The starting design is a 78-residue minibinder, a short strand followed by two helices, set against a CN hydrolase domain-containing protein.

Target sequence: MHQLTANHRPGGVTVTGWPEESQLMTPDDILLFARAVRQIAINQAQGAEGVLVYPEVGDGSQGEDQA

Starting binder: SLVFTDKELAEFLNKIGKVVNKLRSFIRKRLEKGKLSEREEDEEEDEAELRSIVKEANTVRAEMAEKAKKRLEEEEAQ

Predicted structure:
């Protein structure tokens, strides 16, 4: 259920869909959220620009690595 | 929406990653332990540990969001 939209720009990223403090994460939510954050950080470091939705389903996830 | 600098994003990744490591270790330990102990005290201890990990994750999320909001508010006030 957790989707984040990130607008990648030089020097930073604008993220939409960040859960409110009152919307507590379950353990599964935490794993998906962390996966999304990791993907955003990797793409930002690689110079991505524009709007992308995270986490990306079925792409590159071979097991268990996390941030 | 929240705006993060590259530095803030890296900090967030580091903090949330540590919590995820704790959660993954907890899950692995619970799976390995499931056949060894069925005491009610063990279940209570596991629930408390899980609550602590979940609370930490939600705290990291909230702290990073608040940090980004405060920085943006300072920039817009100029």
């Amino acid at each position: 259920m957790h989707q984040l939209t990130a607008n990648h720009r030089p020097g930073g990223v604008t993220v939409t869909g960040w859960p409110e403090e009152s919307q507590l994460m379950t353990p599964d939510d935490i794993l998906l959220f962390a996966r999304a954050v990791r993907q955003i950080a990797i793409n930002q470091a690689q110079g991505a620009e524009g709007v992308l939705v995270y986490p990306e389903v079925g792409d590159g996830s071979q097991g268990e690595d996390q941030a | 929406s929240l705006v993060f600098t590259d530095k803030e994003l890296a900090e967030f990744l580091n903090k949330i990653g540590k919590v995820v490591n704790k959660l993954r270790s907890f899950i692995r330990k619970r799976l390995e332990k499931g056949k060894l102990s069925e005491r009610e005290e063990d279940e209570e201890e596991d629930e408390a540990e899980l609550r602590s990990i979940v609370k930490e994750a939600n705290t990291v999320r909230a702290e990073m969001a608040e940090k980004a909001k405060k920085r943006l508010e300072e920039e817009e006030a100029q």

The binder's strand pairs with a target strand, Leu2 and Phe4 forming backbone hydrogen bonds to target Val15 and Val13. Its first helix lays Leu9, Phe12, Leu13, Ile16 and Leu23 along the target helix, while its second reaches target Ile30 and the loop containing Trp18. All structures and binding outcomes here are computed, not measured. Each step alters the incumbent, the best design so far.

## Step 1: Position 24

Binder arginine 24, which grazes target Leu31 and Asp65, changes to asparagine. This should make binding no different, and the incumbent stays. Asn24 still brushes target Leu31, suggesting a peripheral position.

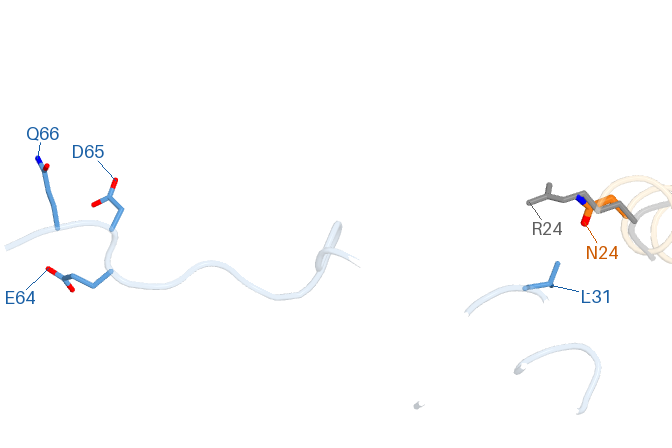
Arginine 24 to asparagine near target Leu31 and Asp65, with the old side chain gray, the new orange and target residues blue. Only one of the repeated predictions is pictured each time, with dashes for its possible hydrogen bonds; the text follows the consensus of the predictions, so the two can differ.

## Step 2: Positions 9 and 12

The binder changes are leucine 9 to lysine and phenylalanine 12 to isoleucine. The leucine touches target Ile40, Ala41 and Gln44; the phenylalanine, target Trp18, Phe33 and Val37. The variant is predicted to associate far less readily and is discarded. No reliable bound arrangement emerges. Burying a charge and losing an aromatic ring could both contribute.

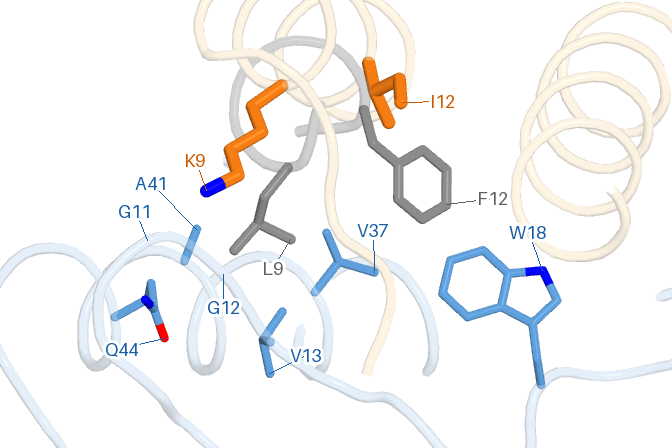
Leucine 9 to lysine and phenylalanine 12 to isoleucine, overlaid on the incumbent's pose near target Trp18, Val37 and Ala41.

## Step 3: Positions 2 and 4

Binder leucine 2 changes to glutamine and phenylalanine 4 to methionine; both original residues pair with the target strand and touch target Trp18. Predicted affinity diminishes, so the incumbent stands. Met4 preserves its strand pairing, but Gln2 makes no lasting contact, and neither packs against target Trp18. Those losses probably explain the decline.

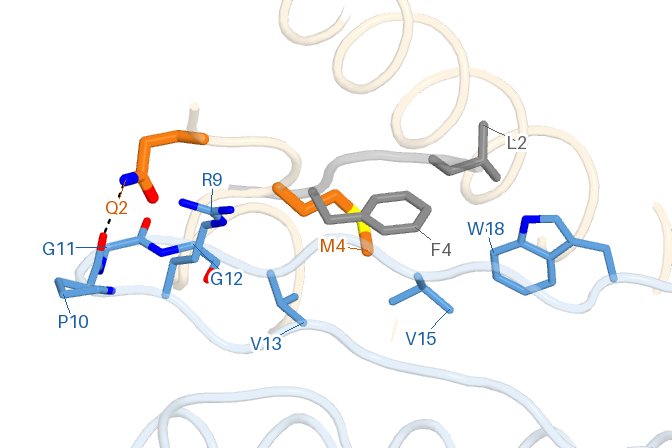
Leucine 2 to glutamine and phenylalanine 4 to methionine near target Val13, Val15 and Trp18.

## Step 4: Positions 2 and 61

Binder leucine 2, beside target Val15 and Trp18, changes to histidine, and arginine 61 to alanine. The arginine touches target Trp18, Pro19, Met25 and Phe33 and hydrogen-bonds to the loop's backbone. Judged against the incumbent, the variant's modelled hold is firmer, and both changes carry forward.

His2 keeps the leucine's contacts. Ala61 gives up most loop contacts but retains target Phe33 and a backbone hydrogen bond to target Trp18. Binder Asn58 and Met64 now reach target Gln23 and Trp18, respectively, while binder Asp6 leaves target Gly11 and Gly12. Perhaps a smaller residue lets the loop settle against the helix.

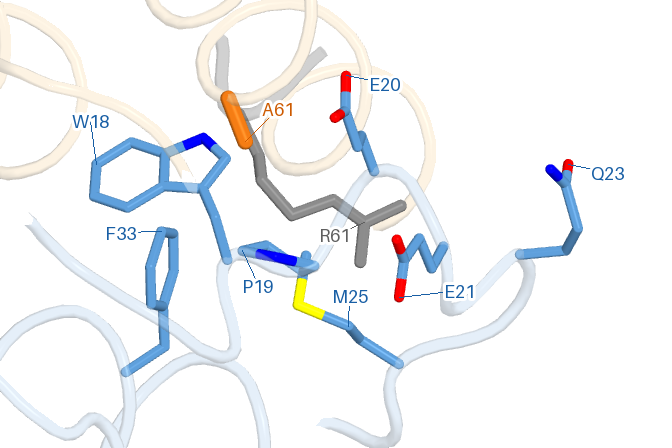
Arginine 61 to alanine near target Trp18, Met25 and Phe33.

## Step 5: Position 6

Binder aspartate 6, now only brushing target Gln44, changes to leucine. Adding this change should tighten binding, and the variant becomes the incumbent. Leu6 rests against target Ala41, Gln44 and Ala45. The alanines offer a nonpolar surface that probably suits a hydrocarbon better than a carboxylate.

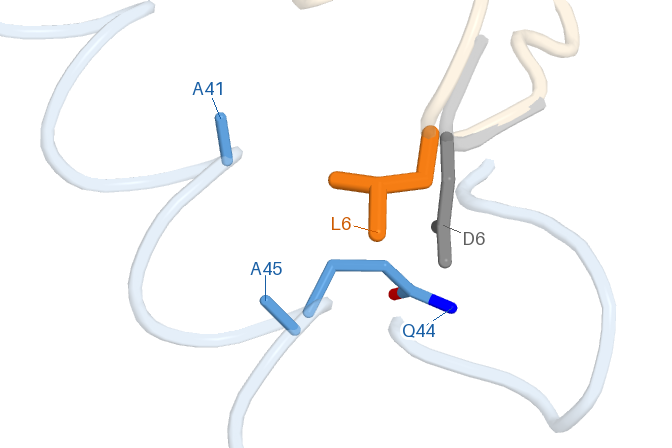
Aspartate 6 to leucine near target Ala41, Gln44 and Ala45.

## Step 6: Positions 20 and 57

Binder valine 20, against target Leu31, changes to glutamate, and alanine 57, against target Ile30, to leucine. The variant is expected to associate far less readily and is dropped. Glu20 meets target Ala34 and forms a salt bridge with target Arg38; Leu57 touches target Met25, Ile30 and Phe33. However, binder Val54 and Ala61 lose packing contacts. Crowding, or the cost of stripping water from glutamate, may outweigh the gains.

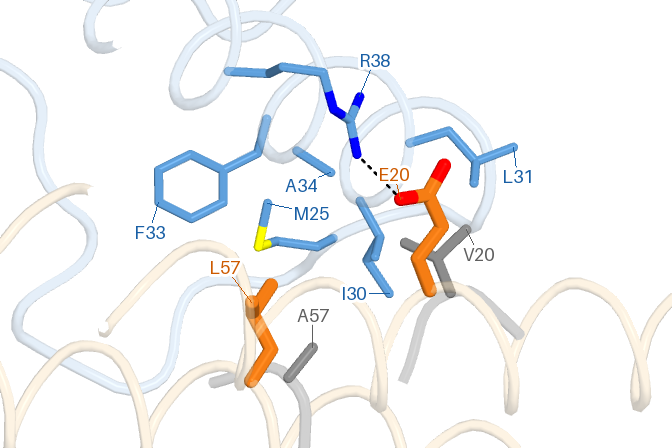
Valine 20 to glutamate and alanine 57 to leucine near target Ile30, Phe33 and Arg38.

## Step 7: Position 13

Binder leucine 13, lying against target Val37 and Arg38, changes to aspartate. Computed affinity falls, so leucine stays. Asp13 forms a salt bridge with target Arg38 but loses target Val37. The charge pair apparently cannot replace nonpolar packing.

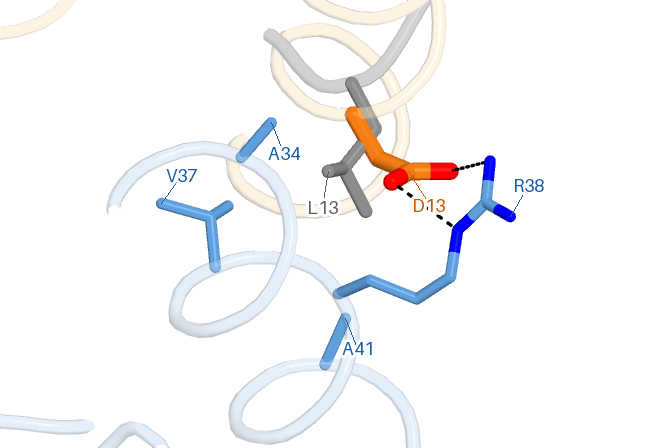
Leucine 13 to aspartate near target Val37 and Arg38.

## Step 8: Positions 2 and 34

Binder histidine 2, touching target Val15 and Trp18, reverts to leucine, and glycine 34, without steady contact, changes to alanine. The predicted hold is neither firmer nor looser, and neither change is kept. Leu2 matches the histidine's contacts, and Ala34 makes none. This suggests that the gain in step 4 comes mainly from binder Ala61.

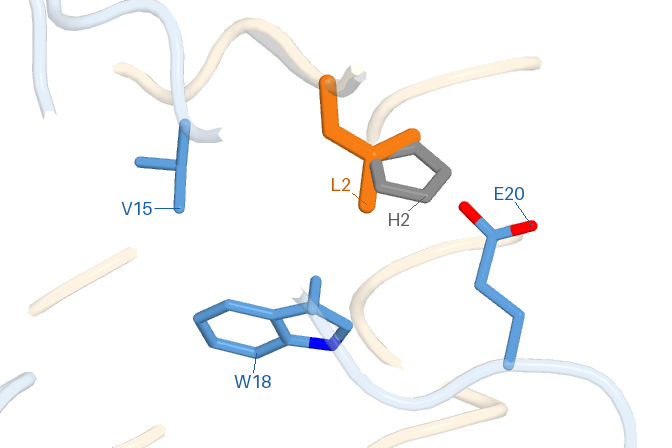
Histidine 2 to leucine near target Val15 and Trp18.

## Step 9: Position 22

Binder lysine 22, which has no lasting target contact, changes to arginine. Binding should be about the same, and lysine stays. Arg22 also finds no partner, the likely reason.

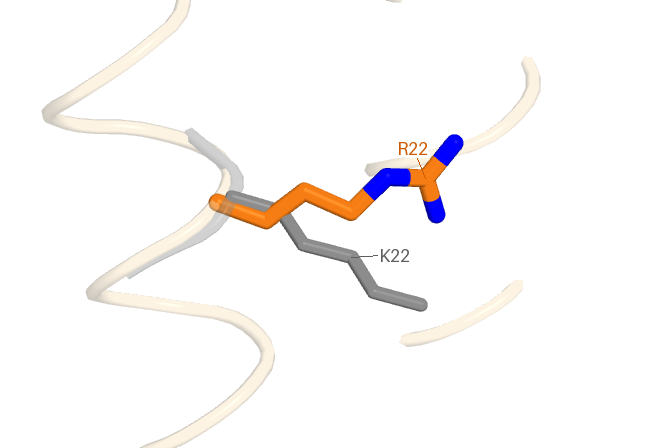
Lysine 22 to arginine, with no target residue close enough to draw.

## Step 10: Position 3

Binder valine 3, resting on target Thr14, changes to threonine. The variant is predicted to associate as readily as the incumbent, which remains. Thr3 hydrogen-bonds to the same neighbor, apparently an even exchange for packing.

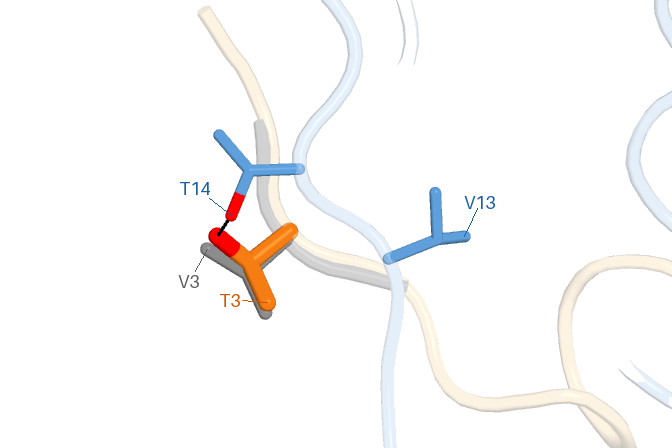
Valine 3 to threonine near target Val13 and Thr14.

## Step 11: Position 9

Binder leucine 9, currently against target Ala41, changes to alanine. Predicted affinity drops sharply, and the change is rejected. No dependable pose emerges. Since the other variant lacking this leucine also fares badly, its nonpolar bulk probably anchors the interface.

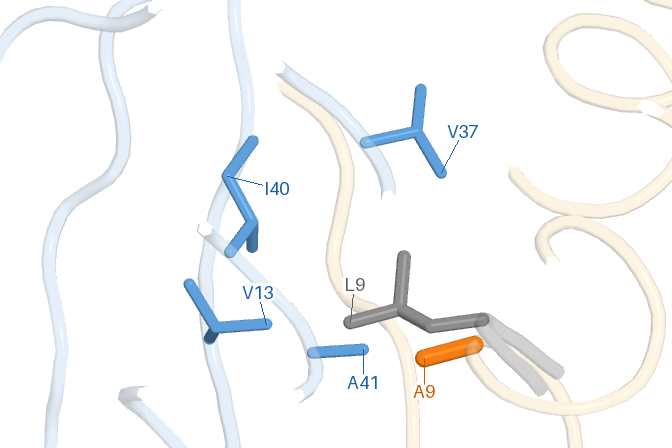
Leucine 9 to alanine near target Val13, Val37, Ile40 and Ala41.

## Step 12: Position 69

Binder lysine 69, without a steady target partner, changes to arginine. The modelled hold matches that of the incumbent, which stays. Arg69 likewise remains out of contact, so the target presumably senses little difference.

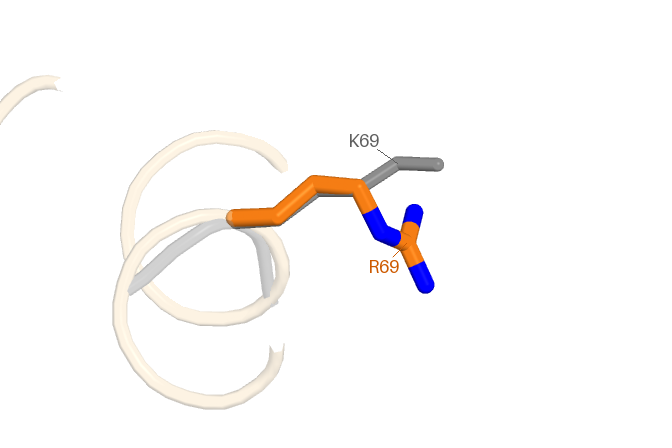
Lysine 69 to arginine, with no target residue within drawing range.

## Step 13: Positions 13 and 57

Binder leucine 13, on target Val37 and Arg38, changes to phenylalanine, and alanine 57, on target Ile30, to isoleucine. Together these should make binding much weaker, and neither is kept. Phe13 loses target Val37, while Ile57 adds target Phe33. Binder Ile16 gains contacts, but binder Val20 leaves target Leu31. Extra bulk at either site may shift the helices; both variants that enlarge binder Ala57 fare badly, though neither isolates it.

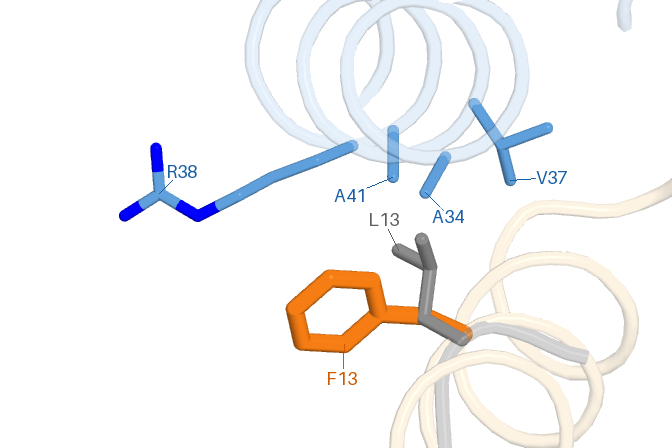
Leucine 13 to phenylalanine near target Val37 and Arg38.

## Step 14: Position 7

Binder lysine 7, which makes no persistent target contact, changes to glutamate. The variant should associate about as readily, leaving the incumbent in place. Glu7 is equally unengaged, probably why the charge reversal is tolerated.

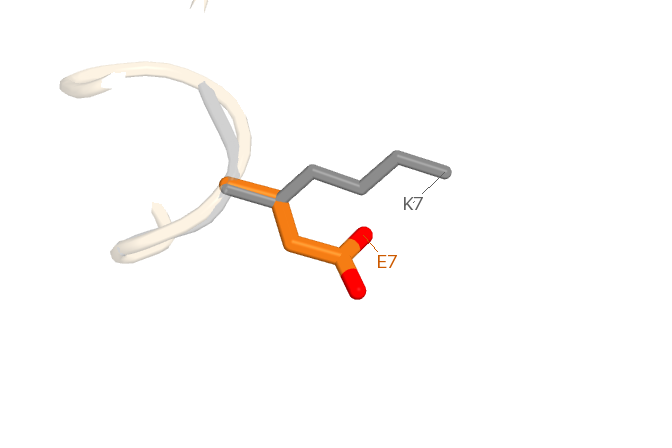
Lysine 7 to glutamate, with no target residue near enough to show.

## Step 15: Positions 6 and 50

Binder leucine 6, covering target Ala41, Gln44 and Ala45, changes to histidine, and leucine 50, on target Pro27, to phenylalanine. Computed affinity diminishes, and both leucines stay. Phe50 adds target Thr26, but His6 merely skims target Gln44. Uncovering the alanines is a plausible cause, although the phenylalanine may contribute.

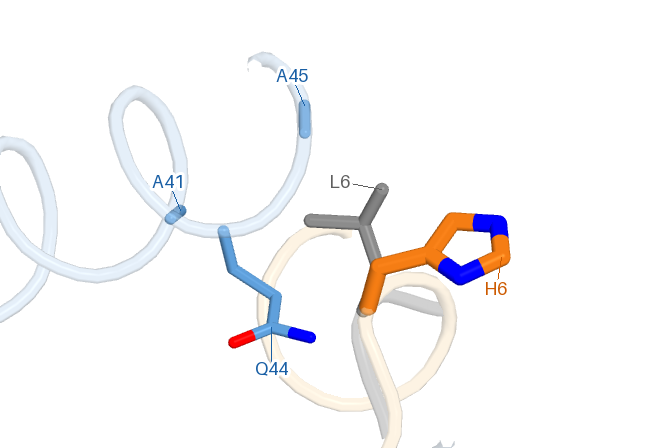
Leucine 6 to histidine near target Ala41, Gln44 and Ala45.

## Step 16: Position 23

Binder leucine 23, against target Pro27, Ile30 and Leu31, changes to phenylalanine. The expected hold is no firmer or looser, so the incumbent stands. Phe23 loses target Pro27, which binder Val54 picks up, while binder His2 and Asn58 gain target Glu20 and Leu24, respectively. These adjustments may balance out.

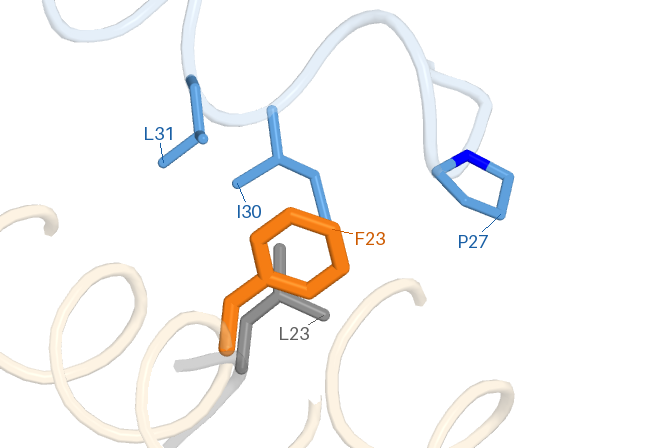
Leucine 23 to phenylalanine near target Pro27, Ile30 and Leu31.

## Step 17: Positions 6 and 54

Binder leucine 6, on target Ala41, Gln44 and Ala45, changes to valine, and valine 54, on target Ile30, to leucine. The pair should leave binding much the same and is not adopted. Val6 loses only target Ala41, while Leu54 adds target Pro27 and binder Leu9 reaches target Ile40. Nonpolar coverage seems broadly preserved.

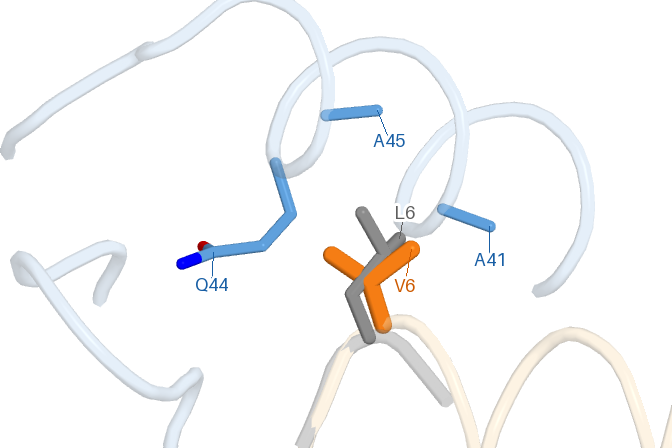
Leucine 6 to valine near target Ala41, Gln44 and Ala45.

## Step 18: Positions 23 and 62

Binder leucine 23, on target Pro27, Ile30 and Leu31, changes to alanine, and alanine 62, grazing target Glu21, to leucine. The variant is predicted to associate as readily as the incumbent, which is retained. Ala23 loses target Leu31, and Leu62 only brushes target Glu20. Binder Ile16 and Val54 lose contacts, but binder Val19, Arg24 and Phe26 close onto the original leucine's patch, perhaps compensating.

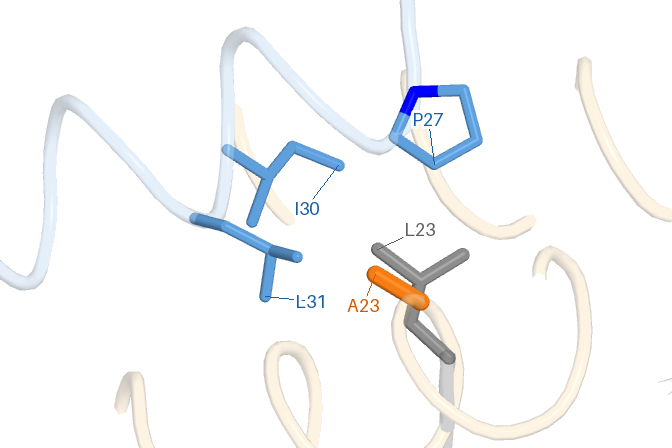
Leucine 23 to alanine near target Pro27, Ile30 and Leu31.

## The final design

The best design comes from step 5 and combines leucine 2 to histidine, aspartate 6 to leucine and arginine 61 to alanine. It is predicted to bind far better than the start, with a confidently modelled interface.

Final binder: SHVFTLKELAEFLNKIGKVVNKLRSFIRKRLEKGKLSEREEDEEEDEAELRSIVKEANTVAAEMAEKAKKRLEEEEAQ

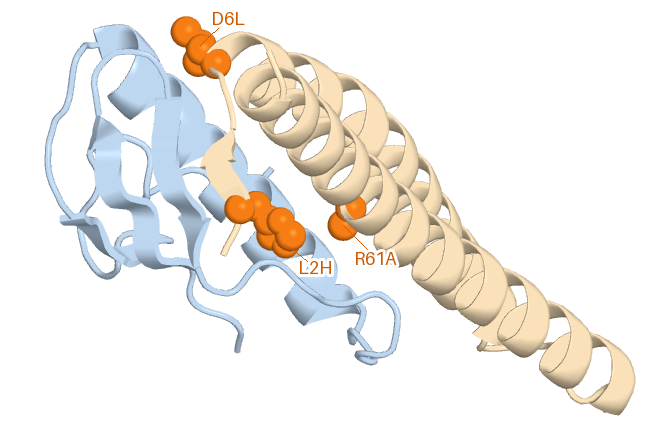
The final complex, with the target pale blue, the binder pale orange and side chains that differ from the start as orange spheres.

The predictions favor a binder that pairs with the target strand, surrounds target Trp18 and covers the target helix with fitted nonpolar side chains. On the binder, the clearest preferences are leucine at 9 and 13 and an aliphatic residue at 6. Paired changes also support alanine at 57 and 61, phenylalanine at 4 and 12, and histidine or leucine at 2, with less certainty about each. Binder position 23 tolerates different nonpolar sizes, while the changes tried outside the interface offer no predicted gain.

The predictions disfavor shrinking binder Leu9, disturbing the strand's contacts and, probably, adding bulk at binder position 57. They also argue against placing charges on the binder's nonpolar face, even where a salt bridge to target Arg38 can form.